Nanobody variants against an Xre/MbcA/ParS-like antitoxin

The target was the antitoxin Xre/MbcA/ParS-like toxin-binding domain-containing protein from Rhodobacterales.

Target sequence: MDYRRCFAKRWRDFVCGNFRSPAHVAYVFDVDPKTAQNWWEGTNAPQGWVIARAISNEEIGPALIRHLGGQA

Starting nanobody (VHH), numbered sequentially along the chain: EVQLVESGGRLVRTGGSLRLSCAASGFTDDDYIAGWFRQAPGKEREVVAAILISHGQTTHASFVKGRFTISRDNAKNTVYLQMNSLKPEDTAVYYCAAFELPSGPSGVLPLYWGQGTQVTVSS

This is the structural model for those sequences.
Amino acid sequence: MDYRRCFAKRWRDFVCGNFRSPAHVAYVFDVDPKTAQNWWEGTNAPQGWVIARAISNEEIGPALIRHLGGQA
Amino acid sequence: EVQLVESGGRLVRTGGSLRLSCAASGFTDDDYIAGWFRQAPGKEREVVAAILISHGQTTHASFVKGRFTISRDNAKNTVYLQMNSLKPEDTAVYYCAAFELPSGPSGVLPLYWGQGTQVTVSS
């Protein structure tokens, strides 16, 4: 399986599992609704600045790291 | 080939301090997340702390906030976990982990783990 396709799916699983809606994702990350919808559908992976923002957030950071570490 | 080598785990008394090190090598990109996880006997592995190497942003699990601090020394390609005010419940094997994050919308490189280092906190 292509790594690119796998990470978009992993990111989708993270946002779908930890957020209530694409609108909630767009609000938290301060991104376009279209960008949040694409993440929700698993079609795009996030850019690095999104990951930096996620890590800096007290609630989202540990959840993201837990998600990434749990799929060994 | 990416390699992570932990060191520094040992026996310490309650209230003591300890610093763990994770030497990283083999990364082709400096945009990666390094982190510490721990696993006590009979428990699930849990997140302790993580740092985005390129930018320096950190996160810490709530149960270690104010007691543990993750940091980096990019010149040495080394990540540290400073552990203060240690408690018996901090006894666990501590693992270094890394996640490479290539730029753009493509994929993420595989997750890498160190061998683990034992931390034991006695009363």

The structures and binding effects described here may be plausible, but all were computed rather than measured.

The first design combined F99N and P105M in the nanobody's CDR3 and ranked worse than the starting sequence, which remained the baseline. F99 had rested against target L68 and G69, whereas P105 had only grazed target A45. The variant could not be placed reliably on the target. Trading an aromatic ring for a small polar amide probably weakened the modelled packing, although the two substitutions were not tested separately.

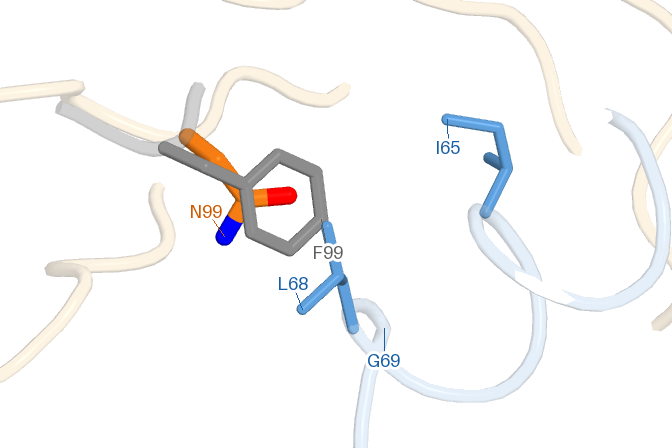
F99N beside target I65, L68 and G69, with the old side chain in gray, the new one in orange and target residues in blue. Dashes in these pictures mark polar contacts in a single prediction; the text goes by what most predictions agree on, which may be fewer bonds.

With L52Y in CDR2, the modelled interface improved. Leucine had reached only target A52, while tyrosine also covered I51 and I55 on the same helix. Binder Q57 gained a contact with target A52, and framework W113 lost one with target G69. A broad, flat ring appeared to suit this patch, where a small alanine lay beside branched hydrophobic side chains. L52Y was carried forward.

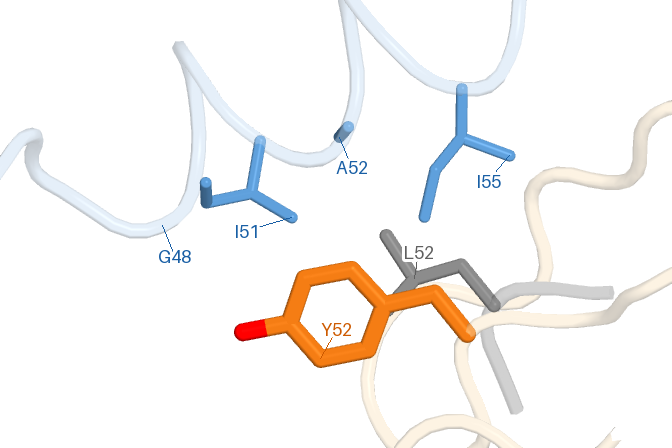
L52Y with target G48, I51, A52 and I55.

T59K, also in CDR2, was predicted to bind far worse than the new baseline. Threonine had hydrogen-bonded to the backbone of target I55 while fitting against I55 and G61. The lysine variant had no dependable binding pose. A backbone hydrogen bond demands a particular distance and angle, which a long, flexible, charged side chain probably could not supply here.

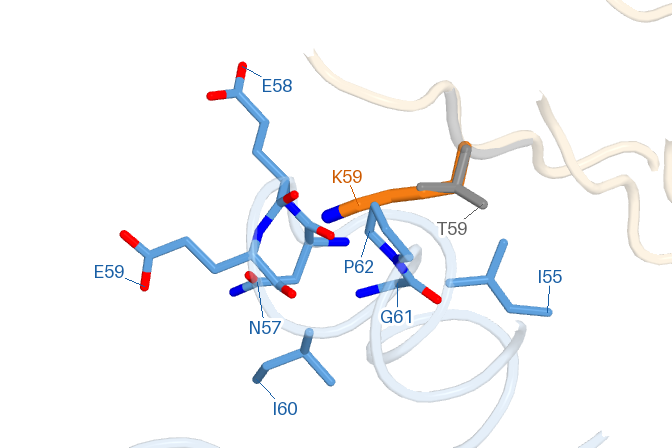
T59K laid onto the earlier design's pose, with target I55 and the stretch from N57 to P62.

The CDR3 pair F99I and G107D ranked worse. In the baseline, F99 spanned target I65, L68 and G69, but isoleucine kept only L68, and binder I33 picked up a contact with target I65. G107 had brushed target C6, and aspartate made only marginal contact with target R4, R5 and C6, forming no salt bridge. The reduced coverage at position 99 was a likely cost, though G107D may have contributed.

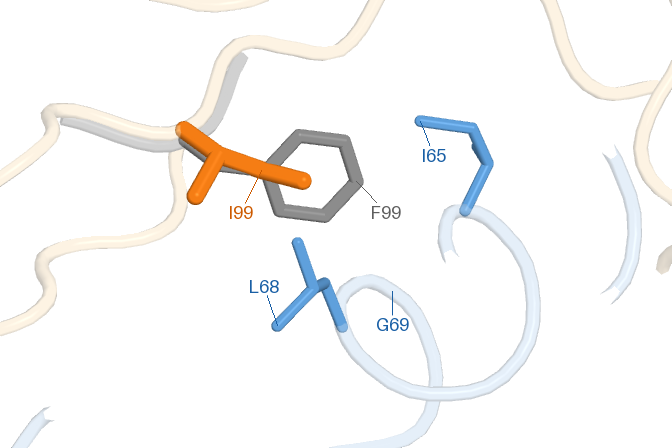
F99I with target I65, L68 and G69.

The next design carried T59N in CDR2, which was predicted to be strongly deleterious. No reliable complex emerged to compare with threonine's hydrogen bond to the target I55 backbone and its packing against I55 and G61. Asparagine can also form hydrogen bonds, so this result and T59K together suggested that polarity was not enough and that threonine's compact, branched shape mattered.

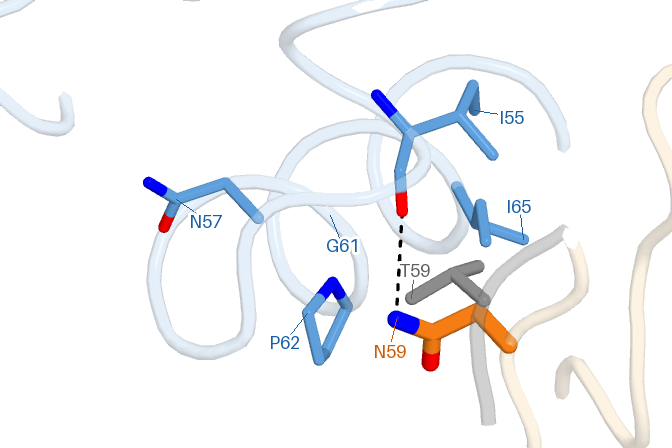
T59N with target I55, N57, G61, P62 and I65.

Combining A50M in CDR2 with L101V in CDR3 gave a design that ranked far worse. A50 had sat against target I65 and L101 against target F7, and the variant's placement was uncertain. Methionine may have crowded a space suited to a methyl group, or the shorter valine may have fallen short of the target's ring.

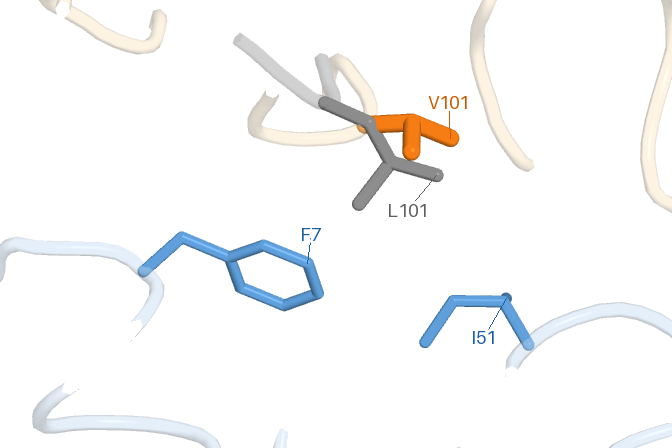
L101V laid onto the earlier design's pose, with target F7 and I51.

A50K in CDR2 together with L109I in CDR3 was predicted to bind far worse. The original residues had contacted target I65 and F7, respectively, and again the variant found no trustworthy pose. Lysine would bring both bulk and charge to a hydrophobic contact. Both replacements of A50 were consistent with a tight space, but neither was made alone, and isoleucine's different branching could also have mattered.

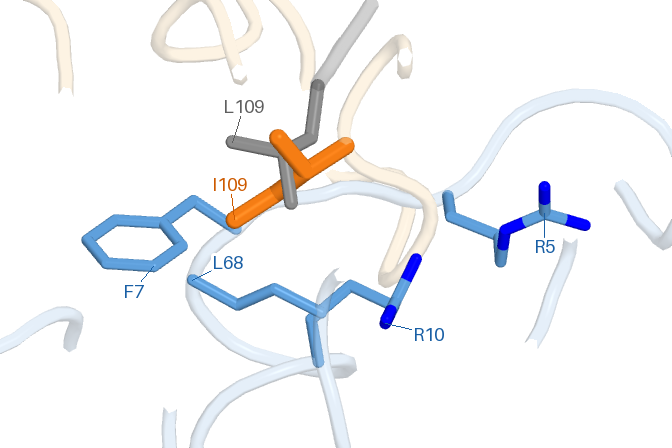
L109I laid onto the earlier design's pose, with target R5, F7, R10 and L68.

Q57S in CDR2 and S106G in CDR3 together ranked better. Q57 had simply leaned on target A52. Serine hydrogen-bonded to that residue's backbone and to target S56, and lay against target A52 and I55. Binder position 106 only skimmed target C6 before and after. The new hydrogen bonds offered one explanation and glycine's backbone freedom another. Both substitutions joined L52Y in the baseline.

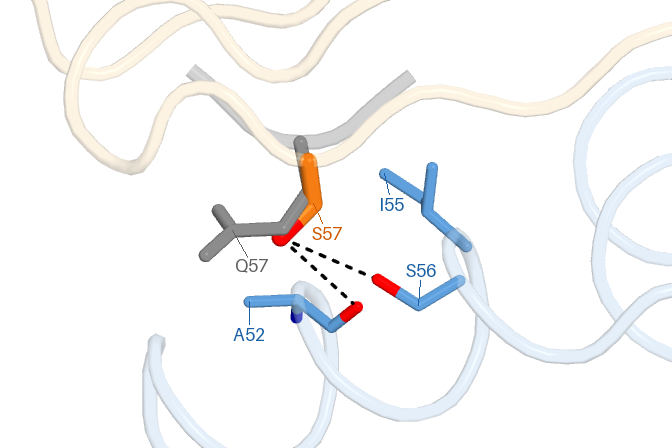
Q57S with target A52, I55 and S56.

On introducing H55G in CDR2, the modelled interface deteriorated sharply. Histidine had covered target G48 and A52, while glycine made no lasting contact. Binder Y52 also lost target G48, I51 and I55, although binder L101 gained G48. The histidine therefore seemed both to cover small residues on the target helix and to help hold the nearby tyrosine in place.

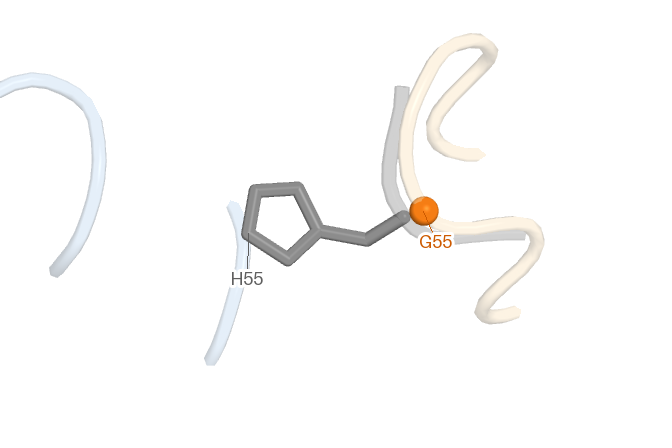
H55G with the old binder laid onto the new pose and no target residue near enough to be drawn.

A design with Y52T in CDR2 and L111I in CDR3 ranked far worse. Tyrosine had stretched across target G48, I51, A52 and I55, of which threonine retained A52 and I55. L111 had met target G69 and Q71, whereas isoleucine only grazed target R10 and L68. Binder S57 also lost its hydrogen bond to target S56 and its contact with I55. Packing thinned at both substituted sites, so either could have been responsible.

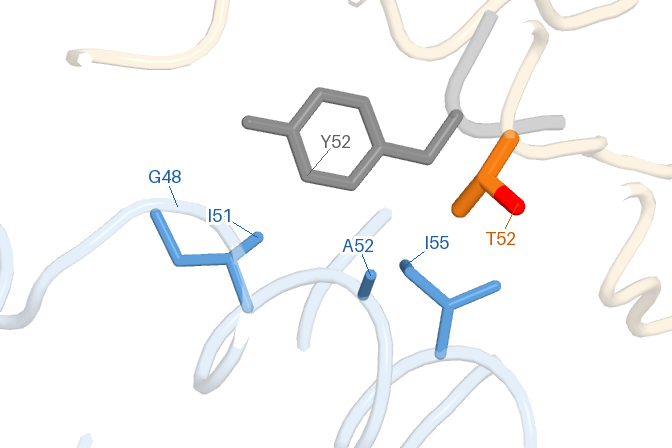
Y52T with target G48, I51, A52 and I55.

Y52Q, paired with the same L111I, was likewise predicted to be strongly deleterious. Glutamine touched only target A52, and I111 again made marginal contacts. Binder S57 lost its hydrogen bond to the target A52 backbone and its contact with I55. A flexible amide appeared to be a poor stand-in for a ring on this nonpolar surface, though the shared L111I prevented a clean attribution.

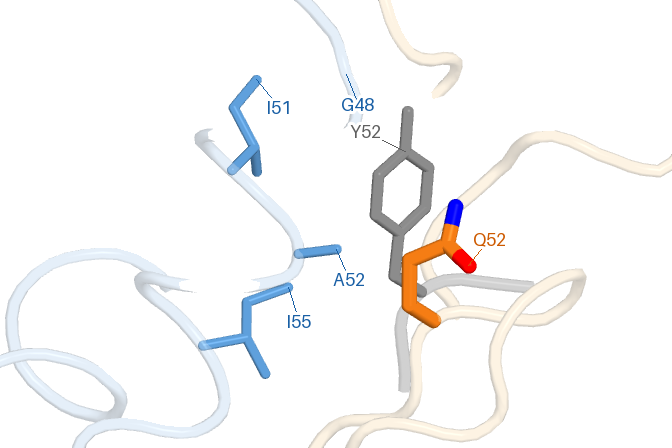
Y52Q with target G48, I51, A52 and I55.

Next came A50D in CDR2 with G107Y and L109F in CDR3, a combination that ranked far worse. In the baseline, A50 contacted target I65, G107 formed a backbone-to-backbone hydrogen bond with target F7, and L109 lay against target F7 and L68. The variant could not be positioned with confidence. Each change carried a plausible cost: aspartate could bury a charge, tyrosine could restrict a backbone shape open to glycine, and phenylalanine could overfill the leucine's space.

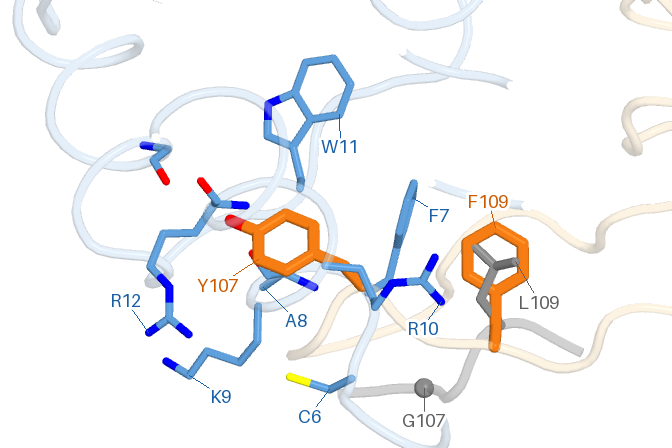
G107Y and L109F laid onto the earlier design's pose, with target C6 through R12 and W39.

Y52L in CDR2 with L111P in CDR3 was predicted to bind worse. Leucine held target I51, A52 and I55 but not G48, and proline gave up target G69 and Q71 for a glancing contact with L68. Binder S57 lost its backbone hydrogen bond to target A52, and binder F99 and P102 lost target I65 and F7, respectively. The milder penalty than in the threonine and glutamine designs fitted a preference for hydrophobic surface at position 52, although the partner substitution differed.

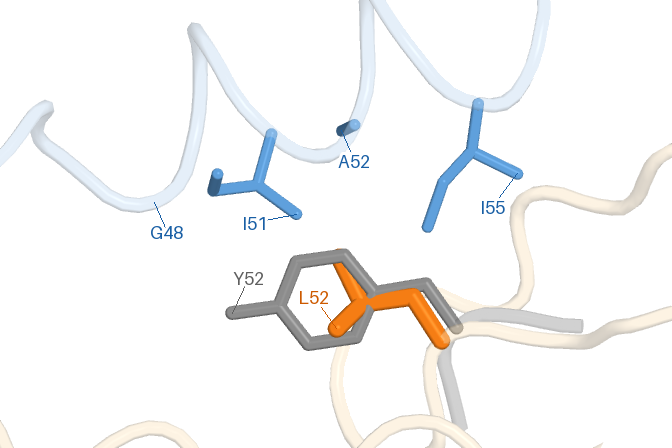
Y52L with target G48, I51, A52 and I55.

The modelled interface improved with S57Q in CDR2 and P110Y in CDR3. The restored glutamine rested against target A52 and S56 without serine's hydrogen bonds, and neither proline nor tyrosine at position 110 contacted the target consistently. These contacts did not explain the gain, but the result showed that serine's hydrogen bonds were dispensable in this setting. The baseline now carried L52Y, S106G and P110Y.

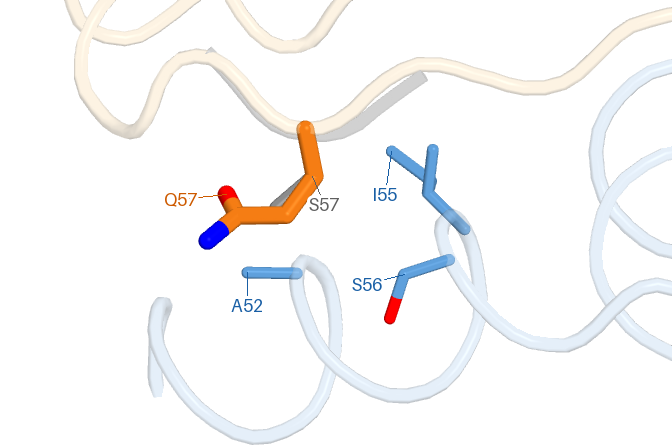
S57Q with target A52, I55 and S56.

F99W in CDR3 was predicted to be neutral. Tryptophan kept phenylalanine's contacts with target I65 and L68, lost G69 and added a hydrogen bond to the L68 backbone. The site evidently had room for a larger aromatic ring, with gain and loss perhaps cancelling. The baseline kept F99.

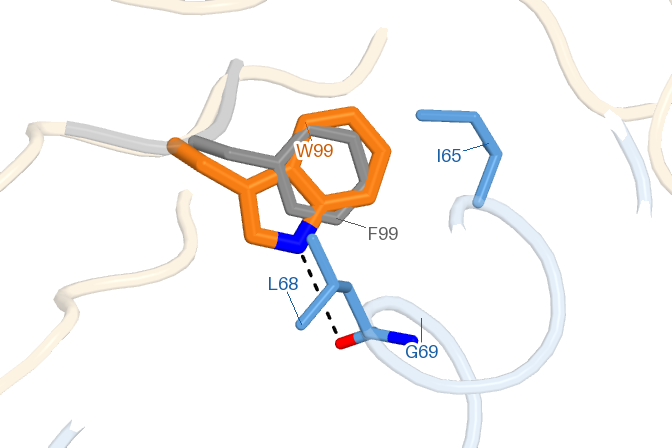
F99W with target I65, L68 and G69.

A design bearing Y52W in CDR2 with V108L and L109N in CDR3 ranked worse. The pose shifted, and tryptophan met target W49, A52 and R53, leaving G48, I51 and I55. Binder position 108 moved from target R5 to Y3, F7, I51 and L68, while position 109 exchanged target F7 and L68 for R4 and a backbone hydrogen bond with Y3. Binder H55 and Q57 both lost target A52. The new contacts apparently did not make up for the disturbed arrangement, and no single substitution could be blamed.

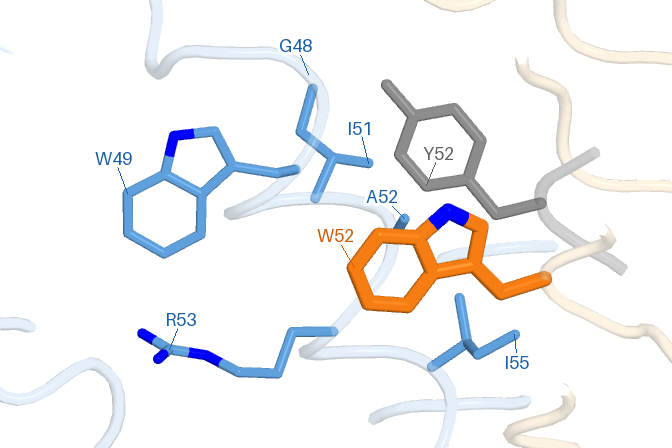
Y52W with target G48, W49, I51, A52, R53 and I55.

D30G in CDR1, combined with G104D and V108Y in CDR3, was predicted to be beneficial. Positions 30 and 104 had no persistent target contact before or after. V108 had touched only target R5, whereas tyrosine lay along R4, R5 and C6. Aromatic rings can pack well against arginine side chains, making this the most visible explanation, but indirect effects of the other changes on loop shape or charge remained possible. All three entered the baseline.

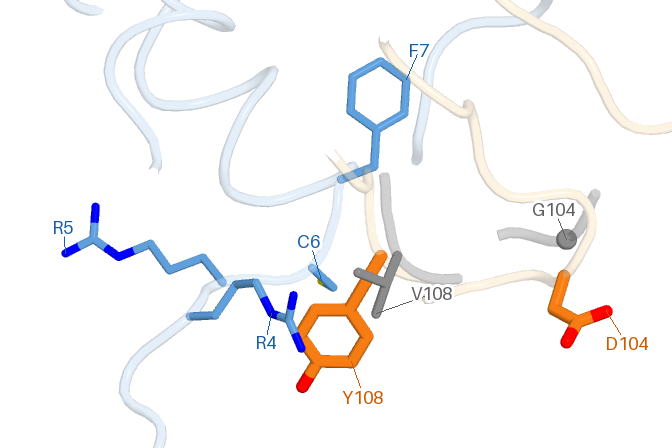
V108Y and G104D with target R4, R5, C6 and F7.

With G106N in CDR3, the ranking was essentially unchanged. Asparagine, like glycine, only brushed target C6. Binder P105 gained a backbone hydrogen bond with target A8, while binder L101 lost target I51. Position 106 seemed to be a tolerant site at the edge of the interface, and glycine was retained.

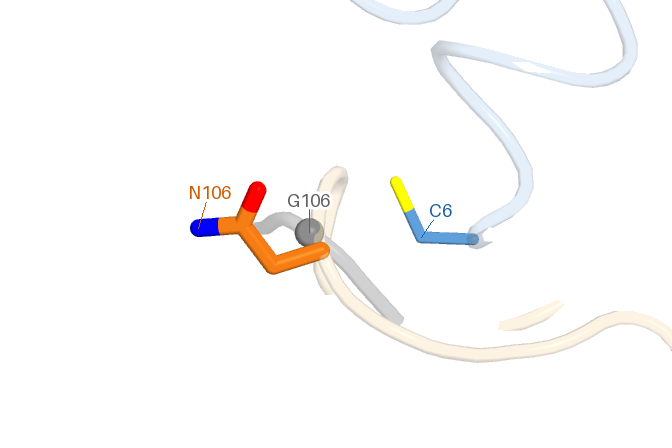
G106N with target C6.

Y52P in CDR2 with F99Y in CDR3 was predicted to bind far worse. Y99 kept its predecessor's packing and added hydrogen bonds to the backbones of target I65 and G69. Proline, however, lost target G48 and I51, and the pose shifted. Binder H55 left target G48 and A52, framework V47 left target R66, and framework F63 gained target P62. Proline may have distorted CDR2 enough to outweigh the new hydrogen bonds, though the effect of F99Y alone remained unknown.

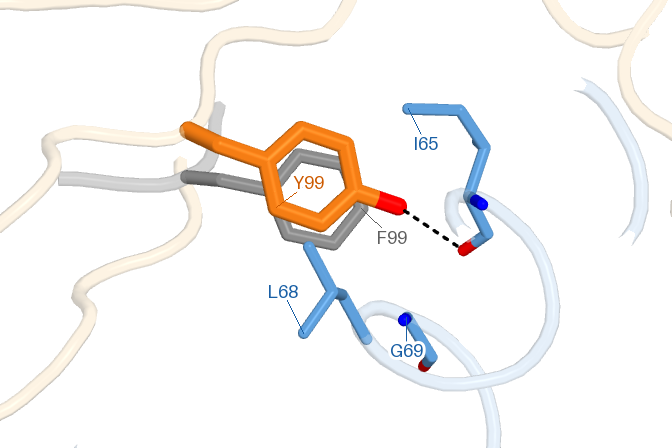
F99Y with target I65, L68 and G69.

The best design overall carried D30G, L52Y, G104D, S106G, V108Y and P110Y. It ranked far better than the starting nanobody, and its interface was predicted with confidence.

Final sequence: EVQLVESGGRLVRTGGSLRLSCAASGFTDGDYIAGWFRQAPGKEREVVAAIYISHGQTTHASFVKGRFTISRDNAKNTVYLQMNSLKPEDTAVYYCAAFELPSDPGGYLYLYWGQGTQVTVSS

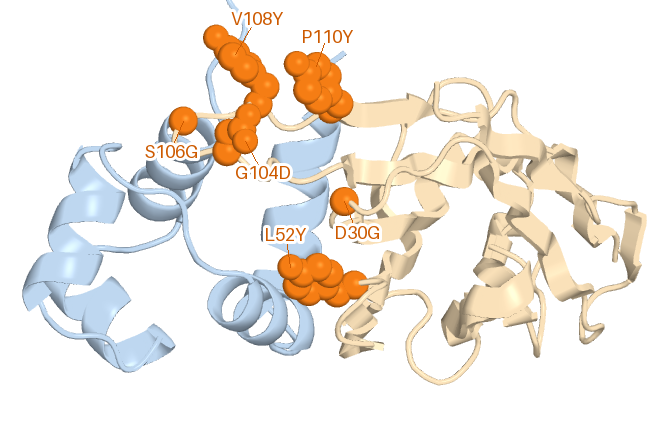
The whole final complex, with the target in pale blue, the binder in pale orange and the side chains that differ from the start as orange spheres.

The predictions favored a binder whose CDR2 covered the target helix at G48, I51, A52 and I55. Tyrosine at binder position 52 did this best and gave the only improvement traced to a single substitution. Designs with smaller residues or tryptophan there ranked lower. Beside it, the models favored keeping the ring of H55 and the compact T59, hydrogen-bonded to the target backbone, while position 57 accepted glutamine or serine.

Against target I65, L68 and G69, the predictions favored an aromatic residue at binder position 99, either phenylalanine or tryptophan. They also pointed to a small A50 and a leucine at 111, although that evidence came only from combined substitutions. Framework F37 and V47 completed this hydrophobic surface, and binder K65 formed a salt bridge with target E58, but none of these was varied.

Around target R4 to F7, the favored CDR3 placed nonpolar L101, P102 and L109 against the phenylalanine, G107 in a hydrogen bond with its backbone, and Y108 and Y110 alongside the arginine-bearing loop. The changes to avoid, as far as the models showed, were bulk or charge at binder position 50, lysine or asparagine at 59, loss of the aromatic rings at 52, 55 or 99, and combinations that gained contacts elsewhere while pulling CDR2 out of position on the target helix.